# Designing a minibinder against a DUF1798 family protein

A tyrosine sits on a loop of our target, offering a binder both an aromatic ring to lean on and a hydroxyl for hydrogen bonding. Beside it, helices present phenylalanines and a leucine, bordered by charged side chains. The target is a DUF1798 family protein from Metabacillus, and the binder is an 84-residue miniprotein. Nothing here has been measured: the structures and all effects on binding are computed predictions.

Target sequence: MKKLEERIVYYSKQLLLYNDECLNRFMNGMKKEDVLFFEQVKPEFEAITEVARKWKEEAVNWVKEKKPKYIHELQIDSTIQNIEQIILQSFYKDTNKQRFTNLHHSVQYVLDSIISETEKSNKVNF

Starting binder: MTEKEAIEELLKLVKEYAPDDKKLIKAIEIVLDNPGGELEAAKELAKNRKSVENFHKVGQKIKNDDVMQVMQRLPIAVLRVLSQ

Predicted complex (target, then binder):
Amino acid sequence: MKKLEERIVYYSKQLLLYNDECLNRFMNGMKKEDVLFFEQVKPEFEAITEVARKWKEEAVNWVKEKKPKYIHELQIDSTIQNIEQIILQSFYKDTNKQRFTNLHHSVQYVLDSIISETEKSNKVNF
Amino acid sequence: MTEKEAIEELLKLVKEYAPDDKKLIKAIEIVLDNPGGELEAAKELAKNRKSVENFHKVGQKIKNDDVMQVMQRLPIAVLRVLSQ
Repeated sequence: MKKLEERIVYYSKQLLLYNDECLNRFMNGMKKEDVLFFEQVKPEFEAITEVARKWKEEAVNWVKEKKPKYIHELQIDSTIQNIEQIILQSFYKDTNKQRFTNLHHSVQYVLDSIISETEKSNKVNF
Repeated sequence: MTEKEAIEELLKLVKEYAPDDKKLIKAIEIVLDNPGGELEAAKELAKNRKSVENFHKVGQKIKNDDVMQVMQRLPIAVLRVLSQ
């Protein structure tokens, strides 16, 4: 139980770092013409989605067990889809800037919410 | 623009950039003709590194956001296939 929550917090924080990395790549990364699919996009996609896969396993179990009020299994699935889109769009850069930052915020919101809910459930306040 | 119009534009760009890449053209046609056909198209496309590279290069030329949103679905599906 507590180890499940430690693992979901760990993976959520890792995905937050990757989410910020993708935002930075979108804003400041190399020219899209210099990006190579198999040498840059594929390895980055694999690295991030491996963490996302582990996060999803923990998050689905956590939602089923804790039934948090504002976080549902559907949001877990949409967060995976948003992460995949953010990875790809961070390399192509031609998506609308507002669309990209909205995707980034959507991922950040779910990850921050899980961390916050887990921290509330672990606190003993007297 | 509609999703069908965006896929039709993507097919036009693919034919302009890589007219001889029959596997890539076929993959886009599968997506155009079959809603949800991205996985089938991705399995065929993933078998040919050059076709994947050609599609990536087409993606680098896209300026229209509606076309980009449609285009991205196929590389995501290819990446999922390659990660298995």

That tyrosine is target Tyr92, and the binder approaches it with helices 4 and 5. Each round makes replacements in the parent sequence, meaning the best binder so far.

Round 1. We begin with lysine in place of Gln60 on helix 4, plus lysine in place of Gln72 and valine in place of Ile76 on helix 5. The variant is predicted to bind far worse. In the parent, Gln60 hydrogen-bonds to the target backbone at Lys32 and Val35, Gln72 hydrogen-bonds to target Gln89, and Ile76 rests on target Glu84, Gln85 and Leu88. The variant cannot be placed reliably, so we cannot trace the loss to any one replacement.

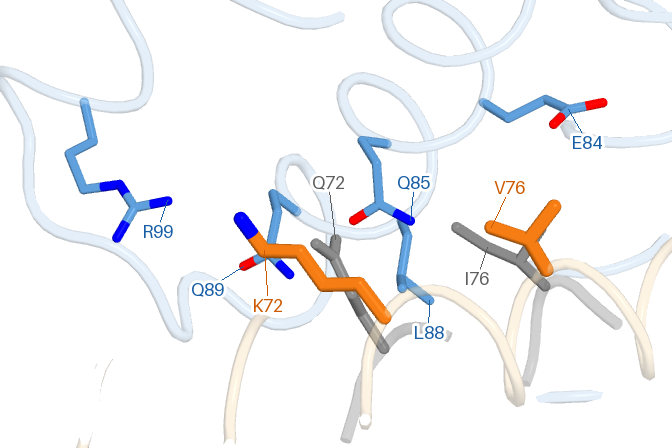
Valine in place of Ile76 and lysine in place of Gln72 near target Glu84, Leu88 and Gln89, with old side chains gray, new ones orange and target residues blue. Each close-up shows one of several predicted models, with close polar atoms joined by dashes; a bond that most other predictions lack is treated as absent in the text.

Round 2. Methionine in place of Ser83, late in helix 5, brings a large predicted loss. The serine only grazes target Phe45 and Glu46. A longer side chain may not fit, but without a trustworthy arrangement of the complex, that is a guess.

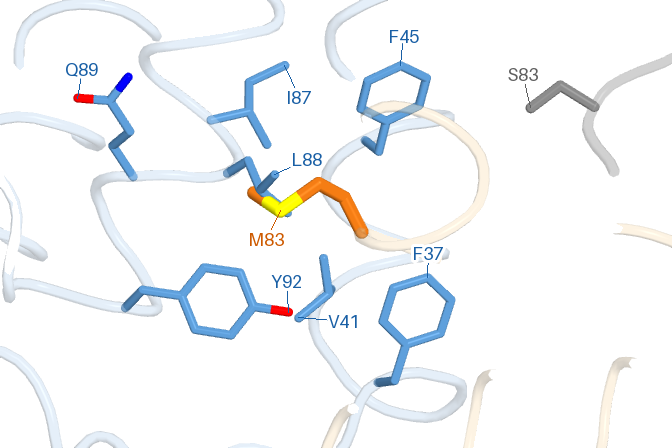
Methionine in place of Ser83, overlaid on the parent's pose, with target Phe37, Phe45 and Leu88.

Round 3. With leucine in place of Arg80 on helix 5, the design is a much poorer predicted binder. Arginine forms a salt bridge with target Glu84, whereas leucine lies against target Phe45. Binder Lys63 also loses its bridge to target Asp94. Apparently the hydrophobic contact cannot make up for the charge pairing.

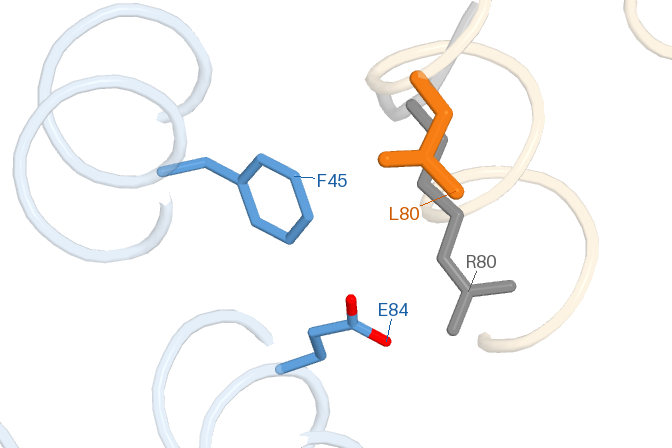
Leucine in place of Arg80, with target Phe45 and Glu84.

Round 4. Glutamine in place of Glu53 on helix 4 is predicted to be very harmful. Glutamate rests against target Phe38, while glutamine merely brushes that ring and its neighbor Phe37. Binder Gln60 also leaves target Tyr92, and binder Lys63 parts from target Asp94. These shifts do not clearly explain so large an effect.

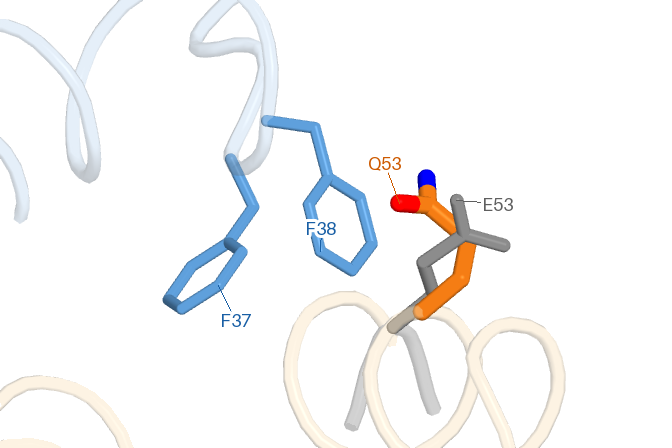
Glutamine in place of Glu53, beside target Phe37 and Phe38.

Round 5. Now take leucine in place of Glu53 and, on helix 5, leucine in place of Met68 and arginine in place of Gln69. The result is a predicted loss. Leu53 hardly reaches target Phe38, and residue 68 shifts from target Tyr92 to Asp94. Where Gln69 lay against target Arg99, two positive charges now meet, which plausibly contributes.

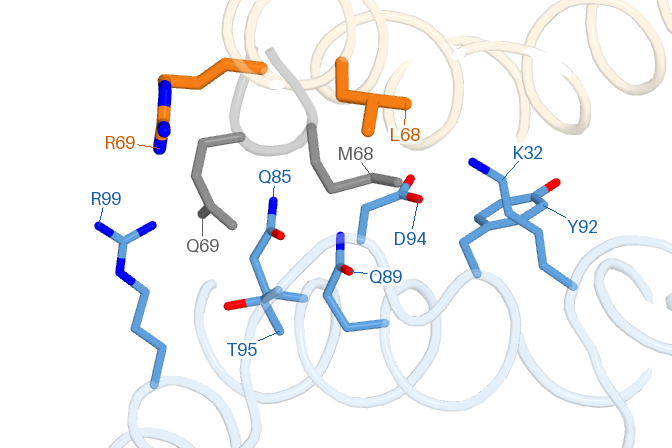
Leucine in place of Met68 and arginine in place of Gln69, near target Tyr92, Asp94 and Arg99.

Round 6. Tryptophan in place of Val52 on helix 4, phenylalanine in place of Lys63 in the following loop, and histidine in place of Gln72 give a design predicted to bind far worse. Tryptophan keeps valine's partners, target Phe37 and Phe38, while Phe63 gives up the bridge to target Asp94 and finds no lasting contact. Histidine touches target Leu88 and Gln89 but lacks glutamine's hydrogen bond. Binder Glu53 and Gln60 lose contacts too, perhaps because the bulky tryptophan displaces helix 4.

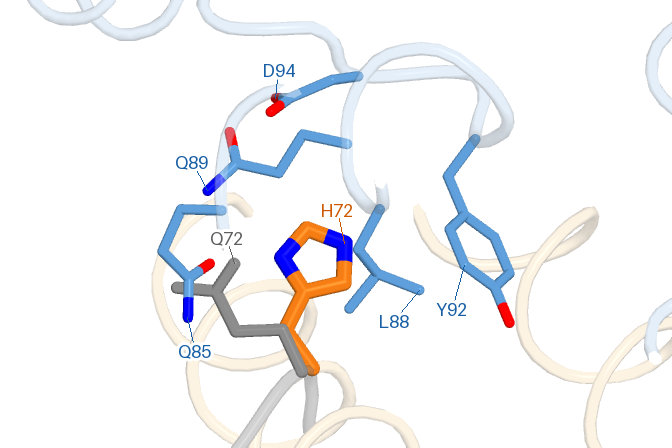
Histidine in place of Gln72, with target Leu88, Gln89 and Tyr92.

Round 7. Phenylalanine in place of Gln72, on its own, is predicted to bind better. The hydrogen bond to target Gln89 goes, but the ring spans target Leu88, Gln89 and Tyr92, suggesting that this patch rewards broad nonpolar cover. Binder Asp65 also gains a hydrogen bond to target Asn96, while binder Lys63 loses its salt bridge. This variant becomes the parent sequence.

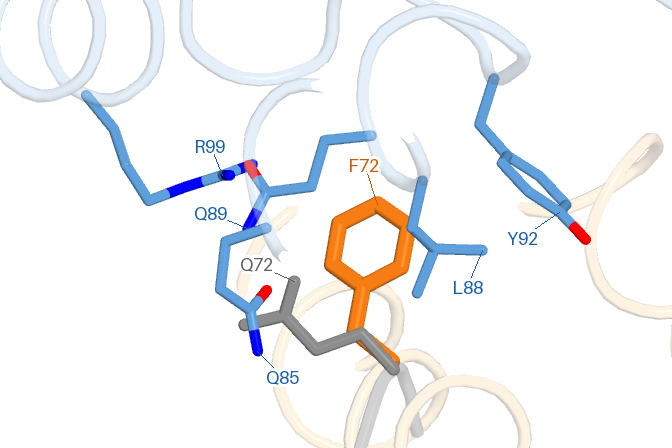
Phenylalanine in place of Gln72, with target Leu88, Gln89 and Tyr92.

Round 8. Next come phenylalanine in place of His56 on helix 4, with lysine in place of Leu79 and glutamate in place of Leu82 on helix 5. The predicted loss is large. Phenylalanine keeps histidine's neighbors but cannot make its hydrogen bonds to the target's Val35 backbone and Tyr92. Lys79 retains target Phe45 but lets go of Phe37 and Lys42. Glu82 pairs with target Lys42, where leucine rested, yet also approaches the like charge of target Glu46. Any of these could be costly.

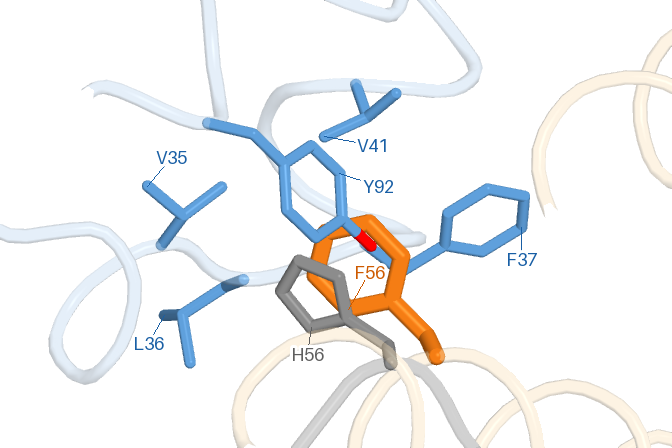
Phenylalanine in place of His56, among target Val35, Phe37, Val41 and Tyr92.

Round 9. We put lysine in place of Arg49 and phenylalanine in place of Gln60 on helix 4, and methionine in place of Pro75 on helix 5. Together they yield a predicted gain. Residue 49 stays on target Phe38 but drops its salt bridge to target Glu39. Phe60 trades glutamine's hydrogen bonds for packing against target Lys32, Val35 and Tyr92. Methionine keeps proline's contact with target Leu88, reaches target Phe37, and may suit a helix better. We cannot divide the credit, and all three enter the parent sequence.

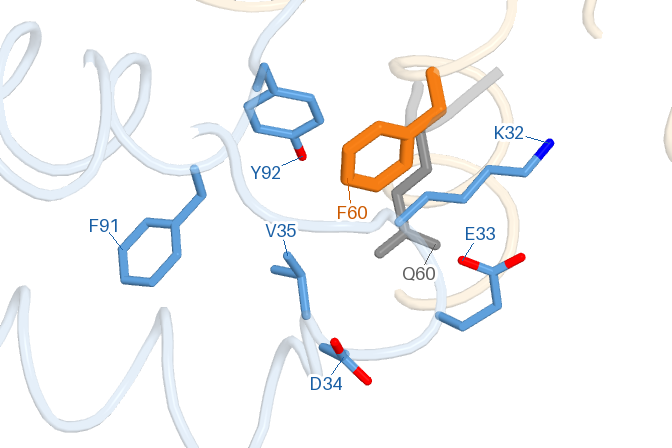
Phenylalanine in place of Gln60, near target Lys32, Val35 and Tyr92.

Round 10. Glutamine in place of His56, serine in place of Asp65 on helix 5, and lysine in place of Arg80 are together predicted to be harmless. Glutamine loses target Tyr92 but still hydrogen-bonds to the target's Val35 backbone. Serine turns a salt bridge with target Arg99 into a hydrogen bond, and lysine still pairs with target Glu84. Keeping those polar partners may explain the tie, and the parent stays.

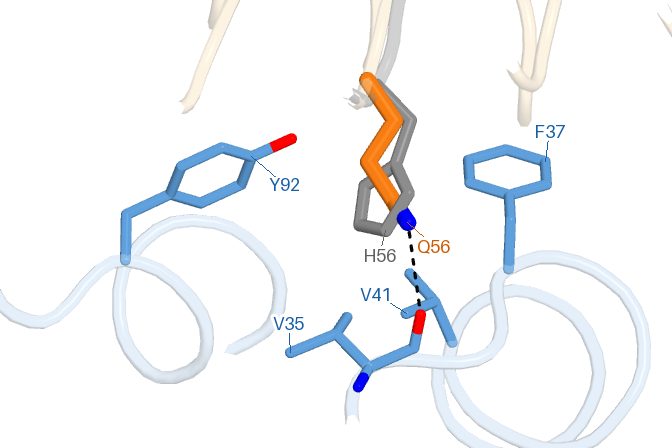
Glutamine in place of His56, with target Val35, Phe37 and Tyr92.

Round 11. Leucine in place of Val52, methionine in place of Phe72 and glutamate in place of Arg73 on helix 5 make a poorer predicted binder. Residue 52 keeps target Phe38 but loses Phe37, and residue 73 only skims target Gln85 either way. Methionine meets the same target residues as Phe72, so if it contributes, the missing flat ring may be why.

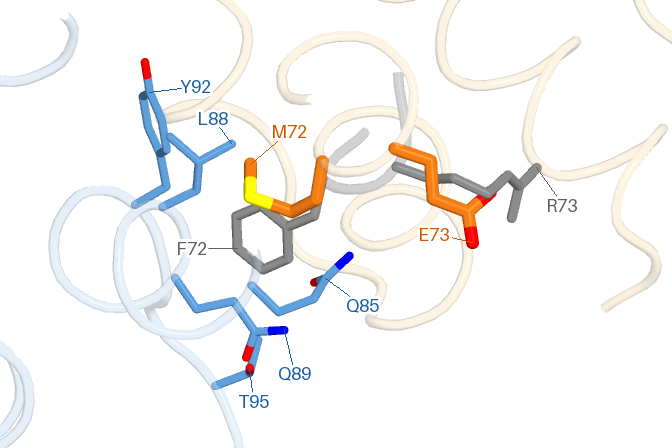
Methionine in place of Phe72 and glutamate in place of Arg73, near target Gln85, Leu88, Gln89 and Tyr92.

Round 12. Consider phenylalanine in place of Val52 and tyrosine in place of Gly59 on helix 4, with methionine in place of Ile76. This combination is predicted to be harmful. Phe52 keeps valine's partners, Tyr59 reaches target Lys32 and Tyr92 where glycine made little contact, and Met76 adds target Phe45. However, binder His56 loses its hydrogen bond to target Val35, and binder Phe60 leaves that residue too. The added bulk may pry helix 4 off the loop.

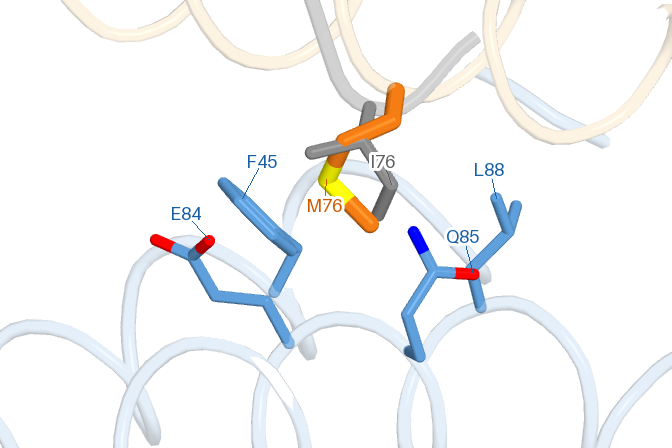
Methionine in place of Ile76, with target Phe45, Glu84, Gln85 and Leu88.

Round 13. Leucine in place of Met75 leaves predicted binding about the same. Both side chains lie against target Phe37 and Leu88, so either hydrophobic shape seems adequate. The parent keeps methionine.

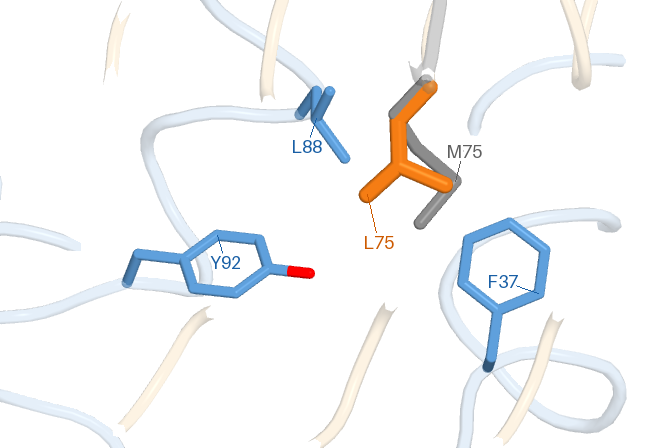
Leucine in place of Met75, beside target Phe37, Leu88 and Tyr92.

Round 14. With glutamate in place of Lys49, threonine in place of Leu79 and tyrosine in place of Leu82, the design is predicted to bind worse. Residues 49 and 82 keep their partners, but the shorter threonine loses target Phe37 and Lys42, as lysine did in round 8. Binder His56 and Phe60 also stop packing against target Val35. New contacts from binder Glu53 to target Leu36 and Phe37 apparently do not compensate.

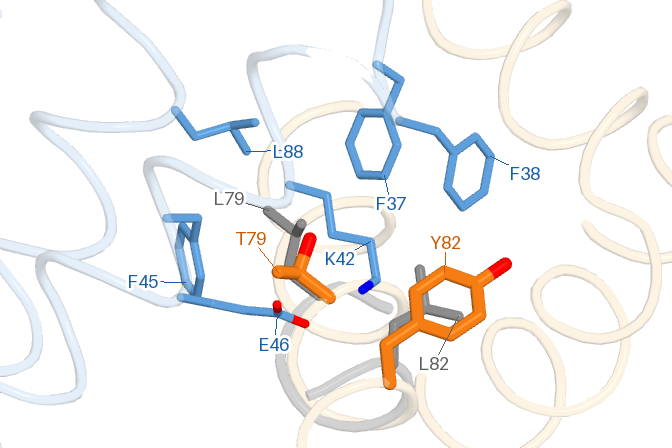
Tyrosine in place of Leu82 and threonine in place of Leu79, near target Phe37, Phe38, Lys42 and Phe45.

Round 15. Phenylalanine in place of Leu82 is predicted to be neutral. The ring covers target Phe38 and Lys42 as leucine does, suggesting room for more bulk but no reward. Leucine stays.

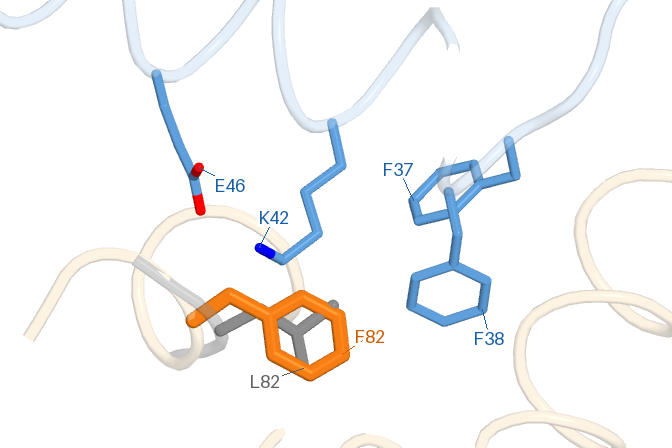
Phenylalanine in place of Leu82, with target Phe38 and Lys42.

Round 16. Leucine in place of Met71 on helix 5 gives neither a predicted gain nor a loss. Methionine touches target Tyr92, while leucine has no consistent target partner. That contact may be dispensable, or offset by a new hydrogen bond from the binder's His56 backbone to target Tyr92. The parent is unchanged.

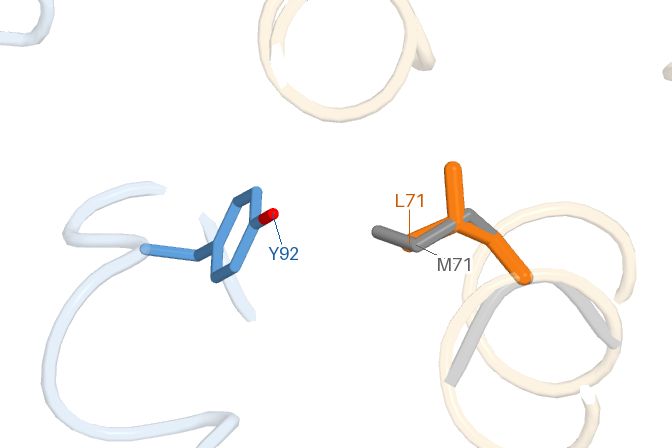
Leucine in place of Met71, beside target Tyr92.

The best design overall comes from round 9 and is predicted to bind far better than the start. It carries Phe72 from round 7, along with Lys49, Phe60 and Met75.

Final binder: MTEKEAIEELLKLVKEYAPDDKKLIKAIEIVLDNPGGELEAAKELAKNKKSVENFHKVGFKIKNDDVMQVMFRLMIAVLRVLSQ

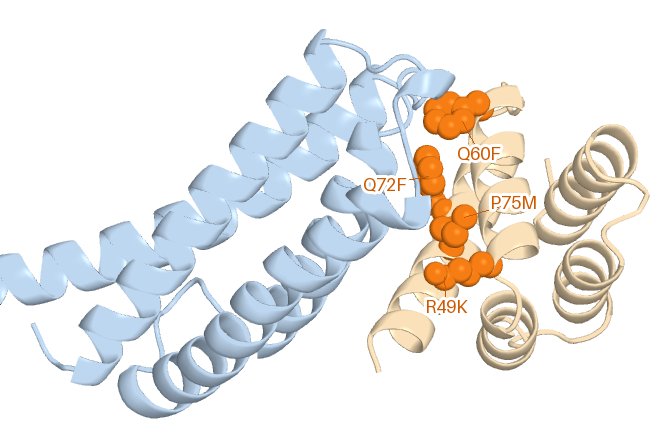
The whole final complex, with the target pale blue, the binder pale orange and side chains that differ from the start as orange spheres.

So what does this target want? The predictions favor nonpolar cover over its Tyr92, Leu88 and Phe37. On the binder, phenylalanine at 72 has the clearest support, while phenylalanine at 60 and methionine at 75 help only as far as their group shows. Leucine serves about as well at 75, and either leucine or phenylalanine suits 82. Binder Val52, Ile76 and Leu79 seem worth keeping, although each is replaced only alongside other residues.

Around that core, the predictions favor a hydrogen-bond donor at binder position 56 for the target's Val35 backbone, a positive side chain at 80 for target Glu84, and the original glutamate at 53 and serine at 83. More tentatively, they argue against placing like charges beside target Arg99 or Glu46, and against large aromatics at binder positions 52 and 59, which may loosen the hold on the target's Val35 loop.